The target is a cytidyltransferase-like domain-containing protein.

Target sequence: MMNPLERLNALPEEITRTFHSDFLFLIGPDNIQHFPVRHWTHEQKLQELTKRFDHSLMVTTWQEHEVIYSPELPVFALIPKNINKK

Starting antibody Fv, with VH and VL each numbered sequentially: VH: EVQLVESGGALVQPGRSLRLSCAASGFTFDDYDMHWVRQAPGKGLEWVSGISPDGIYIGYADSVKGRFTISRDNAKNSLYLQVNSLRAEDTALYYCVKEDLLYDDDGNGTYVLAYWGQGTLVTVSS VL: DIVMTQFPLSLPVTPGEPASISCRSSQSVTGFNIFTFLDWYLQKPGQSPQLLIYLGSNRASGVPDRFSGSGSGTDFTLKISRVEAEDVGVYYCMQNFNGYTFGQGTRLEIK

Predicted complex (target, then binder):
Amino acid sequence: MMNPLERLNALPEEITRTFHSDFLFLIGPDNIQHFPVRHWTHEQKLQELTKRFDHSLMVTTWQEHEVIYSPELPVFALIPKNINKK
Amino acid sequence: EVQLVESGGALVQPGRSLRLSCAASGFTFDDYDMHWVRQAPGKGLEWVSGISPDGIYIGYADSVKGRFTISRDNAKNSLYLQVNSLRAEDTALYYCVKEDLLYDDDGNGTYVLAYWGQGTLVTVSS
Amino acid sequence: DIVMTQFPLSLPVTPGEPASISCRSSQSVTGFNIFTFLDWYLQKPGQSPQLLIYLGSNRASGVPDRFSGSGSGTDFTLKISRVEAEDVGVYYCMQNFNGYTFGQGTRLEIK
């Protein structure tokens, strides 16, 4: 059973510092991808994830970032919270 | 062909104001973030300000916050920078810059400063 | 704010020889397997800057394959395998993780 919070807690700070609201992150067991979503609405992000995963999705939170996953999939998504941008 | 033509640069005294303009053509202006980047004579590049397509998201470098105002007029395909309370350190060539979205072979994307005008020179001297 | 520092500031090169330009960020702009939010720009004499490399290692359209970018974390390198006369100019690294911050530039010259 996949636990996205345990996997996120195991990541080095060098990686988790790159979580920025201009991007949506897909976190696999051995890779991470990022997609530019600057100015996307939350609904647009959810619609894209629903299309990509093609599974029932669960939502949780990690350090105030939204995490979207399925227990049946090895890949999960992280939607960074809006960090104060300059 | 993307074209960006800046204007409004001048020689002015400290404390004065200018309005810089950029006329854009060759792309759908209201689809892209636009930026101002400046370069002091003989020096490097400094990002100054950026604005989203609809004008809602705006950013400034700390060195210009409170003094500079970016705006755009999508009906006129024009970008503006109101530069107030000018200081000697604001002396620079000011570039209008179009942002673009690029992807690598694996589908990861990034935002890049893809197209630059020729710049308009602001000189602040007593 | 993320500070970008370039080395060297001036780089005289004999035509046909390789060149290497270093860039260091004050904070990591990449994870171990996350893409690098670092670009390279060239400003040729009398011209506006042009994009060379994006996401650390990808060449922009029209950029010759003698240009390559590498590095991760805080240390990044632009290499030119064989310098040609048209490569003269100032090279800037830029982070685009949080805003845009340029390095101070490396002037490449033919000696």
């Amino acid at each position: 059973m996949m636990n996205p919070l345990e996997r996120l807690n195991a990541l080095p700070e060098e990686i988790t510092r790159t979580f920025h609201s201009d991007f949506l992150f897909l976190i696999g067991p051995d890779n991470i991808q990022h997609f530019p979503v600057r100015h996307w609405t939350h609904e647009q992000k959810l619609q894209e994830l629903t299309k990509r995963f093609d599974h029932s999705l669960m939502v949780t939170t990690w350090q105030e970032h939204e995490v979207i996953y399925s227990p049946e999939l090895p890949v999960f998504a992280l939607i960074p919270k809006n960090i104060n941008k300059k | 062909e993307v074209q960006l033509v800046e204007s409004g640069g001048a020689l002015v005294q400290p404390g004065r104001s200018l309005r810089l303009s950029c006329a854009a053509s060759g792309f759908t202006f209201d689809d892209y973030d636009m930026h101002w980047v400046r370069q002091a004579p003989g020096k490097g590049l400094e990002w100054v300000s950026g604005i989203s397509p609809d004008g809602i998201y705006i950013g400034y470098a700390d060195s210009v916050k409170g003094r500079f105002t970016i705006s755009r007029d999508n009906a006129k395909n024009s970008l503006y920078l109101q530069v107030n309370s000018l200081r000697a350190e604001d002396t620079a060539l000011y570039y209008c810059v179009k942002e673009d979205l690029l992807y690598d072979d694996d589908g990861n994307g990034t935002y890049v400063l893809a197209y630059w005008g020729q710049g308009t020179l602001v000189t602040v001297s007593s | 704010d993320i500070v970008m520092t370039q080395f060297p500031l001036s780089l005289p090169v004999t035509p046909g020889e390789p060149a290497s330009i270093s860039c260091r960020s004050s904070q990591s702009v990449t994870g171990f397997n996350i893409f690098t939010f670092l670009d390279w720009y060239l400003q040729k004499p009398g011209q506006s800057p042009q994009l060379l490399i994006y996401l650390g290692s990808n060449r922009a359209s029209g950029v010759p394959d003698r240009f390559s970018g590498s590095g991760s974390g805080t240390d990044f390198t632009l290499k030119i395998s064989r310098v040609e006369a048209e490569d003269v100019g100032v090279y800037y690294c830029m982070q685009n993780f949080n805003g845009y911050t340029f390095g101070q530039g490396t002037r490449l010259e033919i000696k």

All structures and binding effects were computed with a model, and none was measured.

## Mutant 1: VH Y111K and VL F97E

VH Tyr111, in CDR-H3, lay against target Phe23, Pro36 and Arg38 and hydrogen-bonded to the Arg38 backbone. VL Phe97, in CDR-L3, contacted target Arg17, Thr18 and His20.

Compared with the starting design, the mutant showed a predicted loss of affinity. It could not be placed reliably, but charged side chains probably substituted poorly for the rings, particularly lysine beside a target arginine.

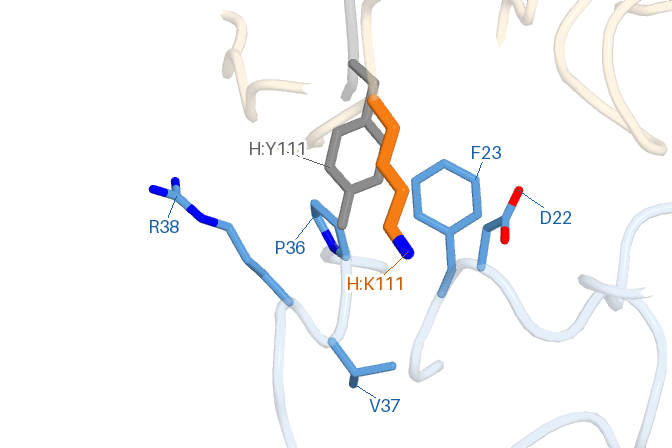
VH Y111K near target Phe23, Pro36 and Arg38, with the old side chain gray, the new one orange and target residues blue. Here and below, any dashes link polar atoms that lie close in one sampled model; a bond that most other predictions lack is treated as absent in the text.

## Mutant 2: VH Y111V and VL F35L/Y100V

Alongside VH Tyr111, this mutant replaced VL Phe35, which rested on target His34, and VL Tyr100, which grazed target Arg38.

On this prediction, the substitutions would weaken binding. No dependable pose emerged, though smaller aliphatic side chains may have left gaps where the rings had been.

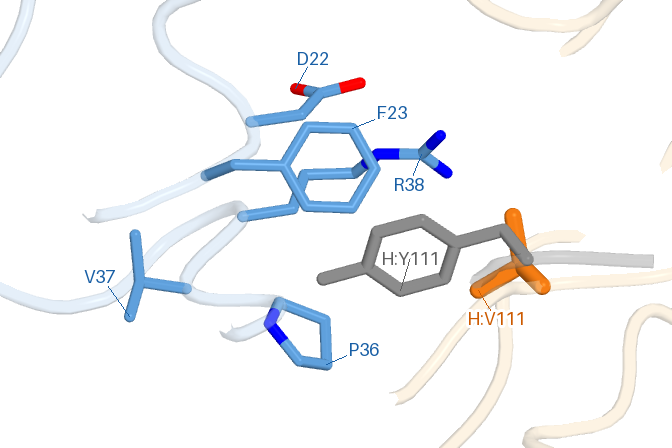
VH Y111V, laid onto the earlier pose, near target Phe23, Pro36 and Arg38.

## Mutant 3: VH Y111F and VL N33G/I34G

Phenylalanine kept the VH Tyr111 ring but removed its hydroxyl. In CDR-L1, VL Asn33 had no consistent target contact, while VL Ile34 touched target Ile32.

This mutant was predicted to bind less tightly than the starting design. Its pose was uncertain. Losing the hydroxyl, losing the isoleucine contact or loosening the loop with adjacent glycines could each have contributed.

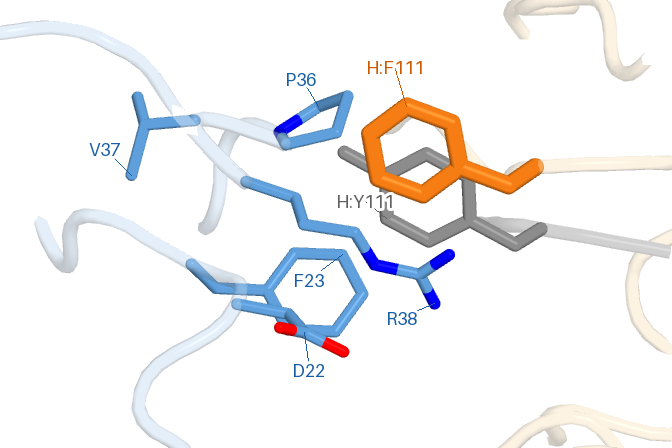
VH Y111F near target Phe23, Pro36, Val37 and Arg38.

## Mutant 4: VH S52G and VL N98D

VH Ser52, in CDR-H2, sat against target His39, and VL Asn98, in CDR-L3, lightly touched target His20.

The model suggested that this mutant may well bind more tightly, and it became the best design so far. VH Gly52 only brushed target His39, while VL Asp98 just reached target Lys85. Attraction between aspartate and lysine is plausible, but such faint contacts did not explain the gain.

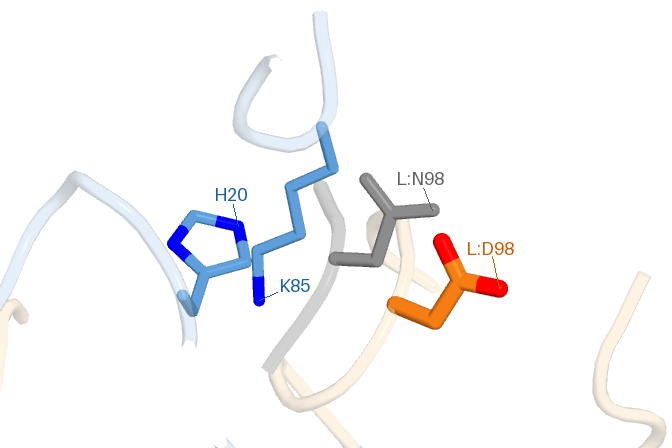
VL N98D with target His20 and Lys85.

## Mutant 5: VH Y111W and VL G31L/F32Y

All three positions grew larger: VH Tyr111 beside target Phe23, Pro36 and Arg38; VL Gly31, which skimmed target Ile15 and Thr18; and VL Phe32, which contacted target Ile15.

Relative to the best design so far, modelled affinity fell. Without a trustworthy pose, crowding by the added bulk remained only a guess.

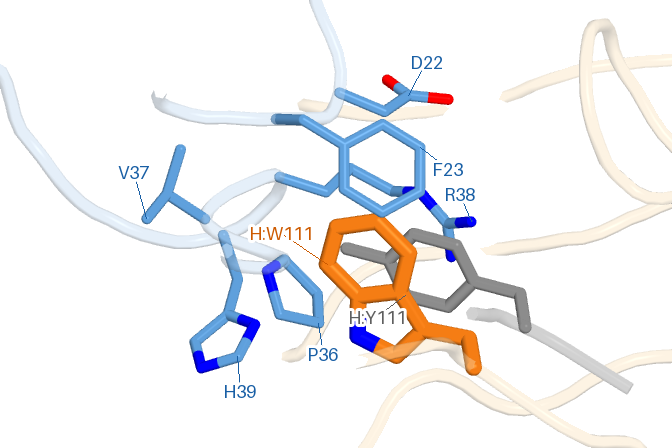
VH Y111W near target Phe23, Pro36, Arg38 and His39.

## Mutant 6: VL G31H/F37Y

In CDR-L1, VL Gly31 offered no side chain to nearby target Ile15 and Thr18, while VL Phe37 lay against target Phe23 and His34.

The pair was predicted to strengthen binding and was carried forward. VL His31 hydrogen-bonded to the backbone of target Thr18 and His20 and nestled against Phe19 and Phe25. VL Tyr37 kept the old contacts, reached target His20 and hydrogen-bonded to His34. The pose shifted, bringing VL Phe32 against target Phe19 and Phe25. Rings bearing polar groups seemed to suit this mixture of aromatic surface and hydrogen-bond partners.

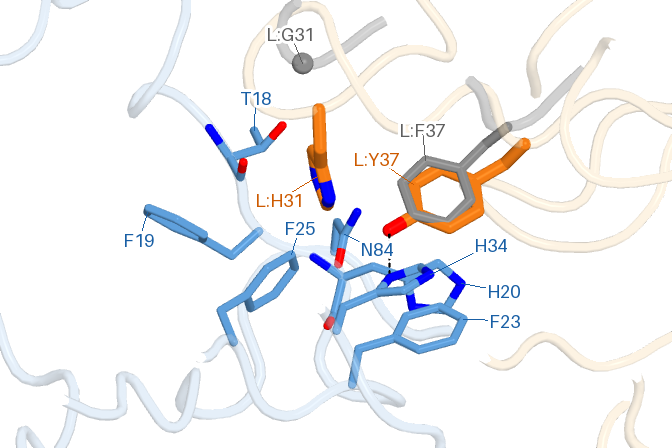
VL G31H/F37Y among target Thr18, Phe19, His20, Phe23, Phe25 and His34.

## Mutant 7: VH Y57H/L101I and VL N96S

VH Tyr57 contacted target Arg38 and His39, VH Leu101 rested on target Pro36, and the VL Asn96 backbone hydrogen-bonded to target His20.

The mutant bound more tightly in the model and became the best design so far. Each new residue kept its predecessor's contacts. Elsewhere, VH Asp33 settled against target Arg38 and VH Thr110 against Phe23, although VL His31 lost its packing with target His20. A subtle adjustment of fit may have been responsible.

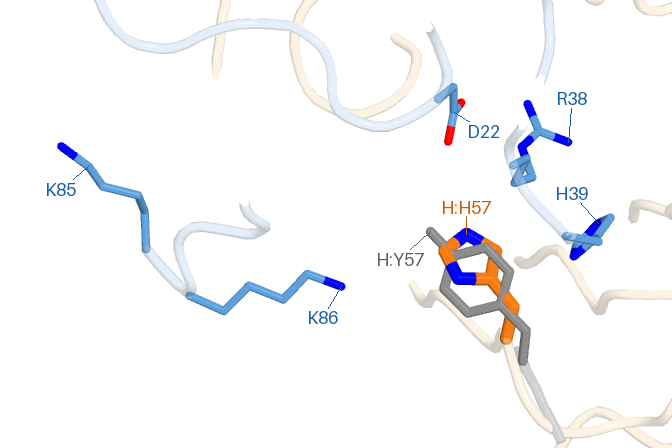
VH Y57H near target Arg38 and His39.

## Mutant 8: VH D106T and VL F32I

VH Asp106 hydrogen-bonded through its backbone to target Gln33. VL Phe32 occupied a hydrophobic patch formed by target Leu11, Phe19, Phe25 and Ile32.

Taken as a whole, this mutant may well bind less tightly than the best design so far, according to the model. VH Thr106 preserved the backbone bond, but VL Ile32 made no lasting target contact, and VL His31 lost target Phe19. Isoleucine probably lacked the reach and flat face that the patch needed.

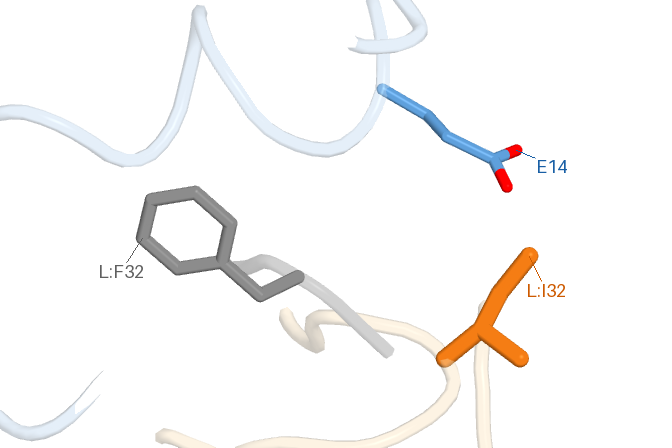
VL F32I, with the old binder laid onto the new pose, near target Glu14.

## Mutant 9: VH D100P and VL N33G

Neither VH Asp100, in CDR-H3, nor VL Asn33, in CDR-L1, consistently touched the target.

The mutant showed a computed gain in affinity over the best design so far, and both substitutions were kept. The new residues also stayed clear of the target. VL His31 regained its packing with target His20, while VH Asp106 lost its bond to Gln33. Proline restricts a backbone and glycine frees it, so the benefit may have come through loop shape.

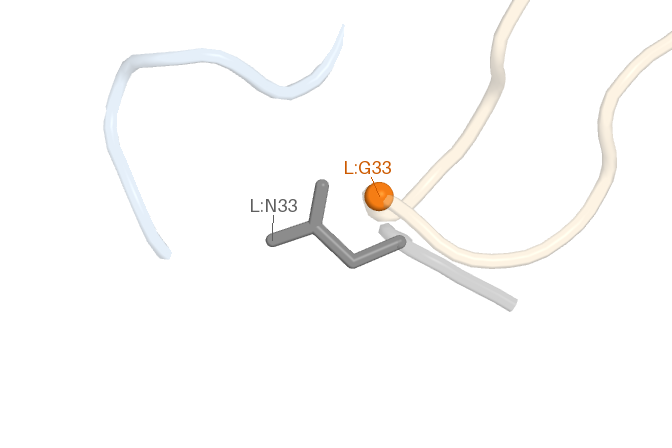
VL N33G, with no target residue close enough to draw.

## Mutant 10: VH Y111Q and VL F35L

VH Tyr111 now contacted target Asp22, Phe23, Pro36 and Arg38 and hydrogen-bonded to the Val37 and Arg38 backbone. VL Phe35 covered target Phe25, Ile32, Gln33 and His34.

These substitutions were predicted to make binding much weaker, and the model found no reliable pose. Glutamine can hydrogen-bond and leucine is hydrophobic, but presumably they could not replace the broad ring surfaces.

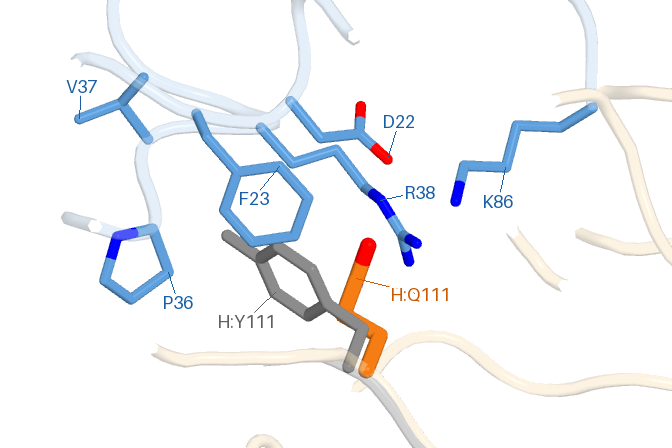
VH Y111Q, laid onto the earlier pose, near target Asp22, Phe23, Pro36, Val37 and Arg38.

## Mutant 11: VH H57Y and VL D98N

Both substitutions restored starting residues. VH His57 only brushed target His39 and Lys86, and VL Asp98 grazed target Asn84 and Lys85.

The mutant was expected to bind about as tightly as the best design so far, which was retained. VH Tyr57 contacted target Arg38, His39 and Lys85, and VL Asn98 remained peripheral, while a backbone bond between VH Gly109 and target His34 disappeared. Either these positions mattered little here or their effects cancelled.

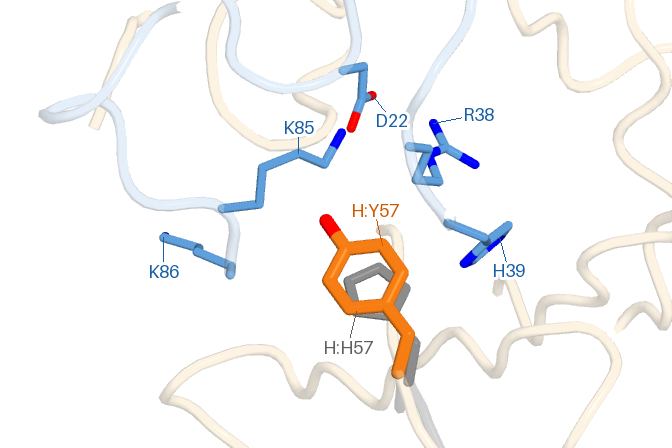
VH H57Y near target Arg38, His39, Lys85 and Lys86.

## Mutant 12: VH H57Y/E99Q

The same reversal at VH His57 was paired with neutralizing VH Glu99, which formed a salt bridge with target Arg38.

On the model's evidence, this mutant may well bind less tightly. VH Gln99 kept only a hydrogen bond to target Arg38. VH Tyr57 gained one to target His20, but VL His31 lost its hold on target Thr18 and Phe19. Since H57Y had been tolerated in mutant 11, the missing charge was the likelier cause.

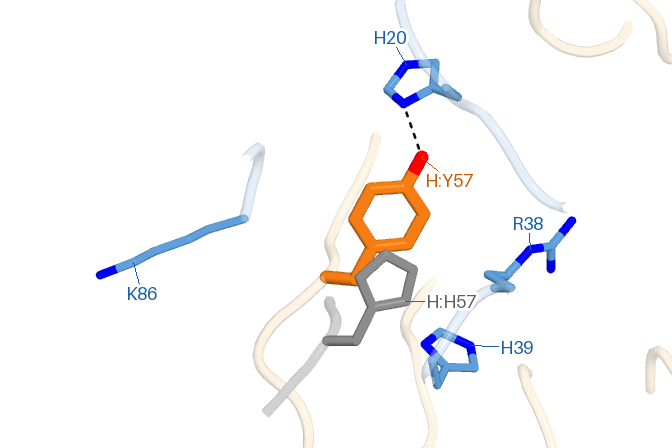
VH H57Y near target His20, Arg38, His39 and Lys86.

## Mutant 13: VL Y37S/D98T/G99L

VL Tyr37 lay against target His20, Phe23 and His34, hydrogen-bonding to the last. VL Asp98 and Gly99 made glancing contacts along target Asn84 to Lys86.

Against the best design so far, the mutant showed a large predicted loss of affinity. None of the new residues held a target contact, and VL His31 slipped off target Phe19 and Phe25. Serine was probably too short to replace tyrosine, although leucine may also have distorted CDR-L3.

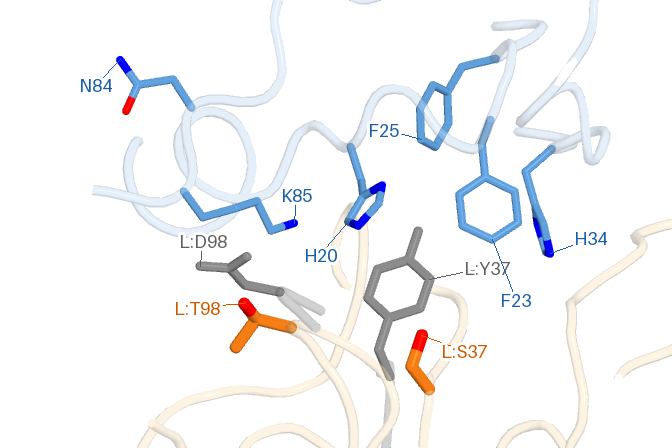
VL Y37S/D98T with target His20, Phe23, His34, Asn84 and Lys85.

## Mutant 14: VH G52F/N108T

VH Gly52 just touched target His39. VH Asn108 rested on target His34 and hydrogen-bonded to its backbone.

The calculation indicated that the pair would weaken binding greatly. VH Phe52 reached target Arg38 and His39, but VH Asp33 lost its packing with Arg38. VH Thr108 still touched target His34, yet the hydrogen bonds to it from VH Asn108, VH Gly109 (backbone to backbone) and VL Tyr37 were gone. The shorter threonine, crowding by phenylalanine, or both may have disrupted this network.

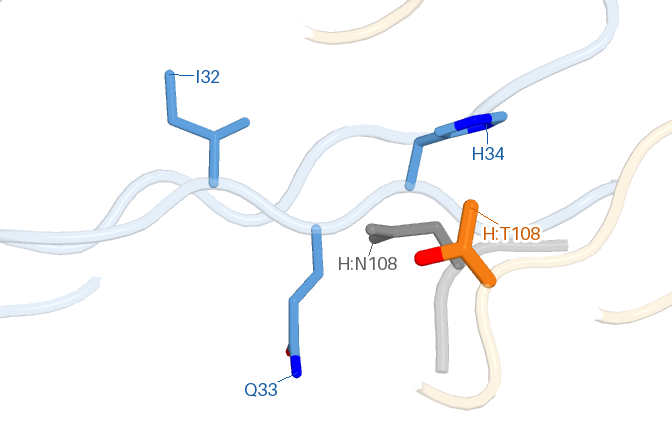
VH N108T beside target Ile32, Gln33 and His34.

## Mutant 15: VH D33N/T110F

VH Asp33, in CDR-H1, formed a salt bridge with target Arg38 and hydrogen-bonded to His39. VH Thr110 touched target Phe23.

This mutant was predicted to bind far less tightly than the best design so far. Its pose was unresolved, but asparagine could not have kept the salt bridge, and phenylalanine may have been too bulky beside VH Tyr111.

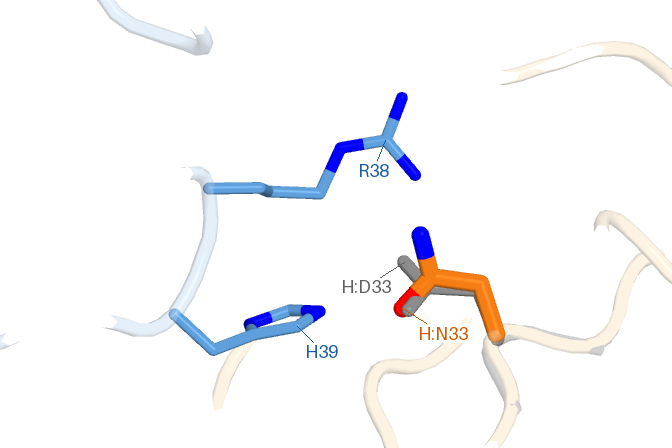
VH D33N, laid onto the earlier pose, near target Arg38 and His39.

## The best design and what the target favors

Mutant 9 was the best overall, carrying VH S52G/Y57H/D100P/L101I and VL G31H/N33G/F37Y/N96S/N98D. It was predicted to bind far better than the starting design, with moderate confidence in its interface.

Final sequence: VH: EVQLVESGGALVQPGRSLRLSCAASGFTFDDYDMHWVRQAPGKGLEWVSGIGPDGIHIGYADSVKGRFTISRDNAKNSLYLQVNSLRAEDTALYYCVKEPILYDDDGNGTYVLAYWGQGTLVTVSS VL: DIVMTQFPLSLPVTPGEPASISCRSSQSVTHFGIFTYLDWYLQKPGQSPQLLIYLGSNRASGVPDRFSGSGSGTDFTLKISRVEAEDVGVYYCMQSFDGYTFGQGTRLEIK

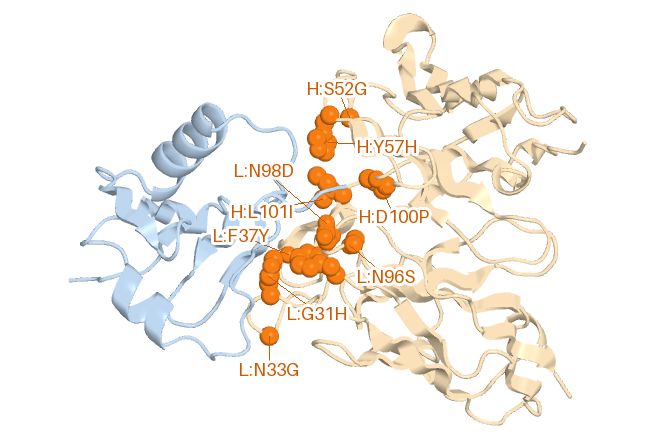
The final complex, with the target pale blue, the binder pale orange and side chains that differ from the start as orange spheres.

Because substitutions were always combined, individual preferences remain inferences. The predictions favored acidic VH Asp33 and Glu99 around target Arg38, and VH Tyr111 spanning target Phe23, Pro36 and Arg38. Every mutant replacing that tyrosine fared worse, even with another aromatic residue.

In CDR-L1, they favored hydrophobic rings at VL Phe32 and Phe35 against the patch around target Phe25 and Ile32. Hydrogen-bonding rings suited VL His31, beside target Thr18 to His20, and VL Tyr37, beside target His34. VH Asn108 and Gly109 also secured target His34, while VH 57 and VL 98 appeared more tolerant.

The predictions argued against neutralizing the acids at target Arg38, shrinking the contacting rings, shortening VH Asn108 or adding bulk at VH 52 and 110.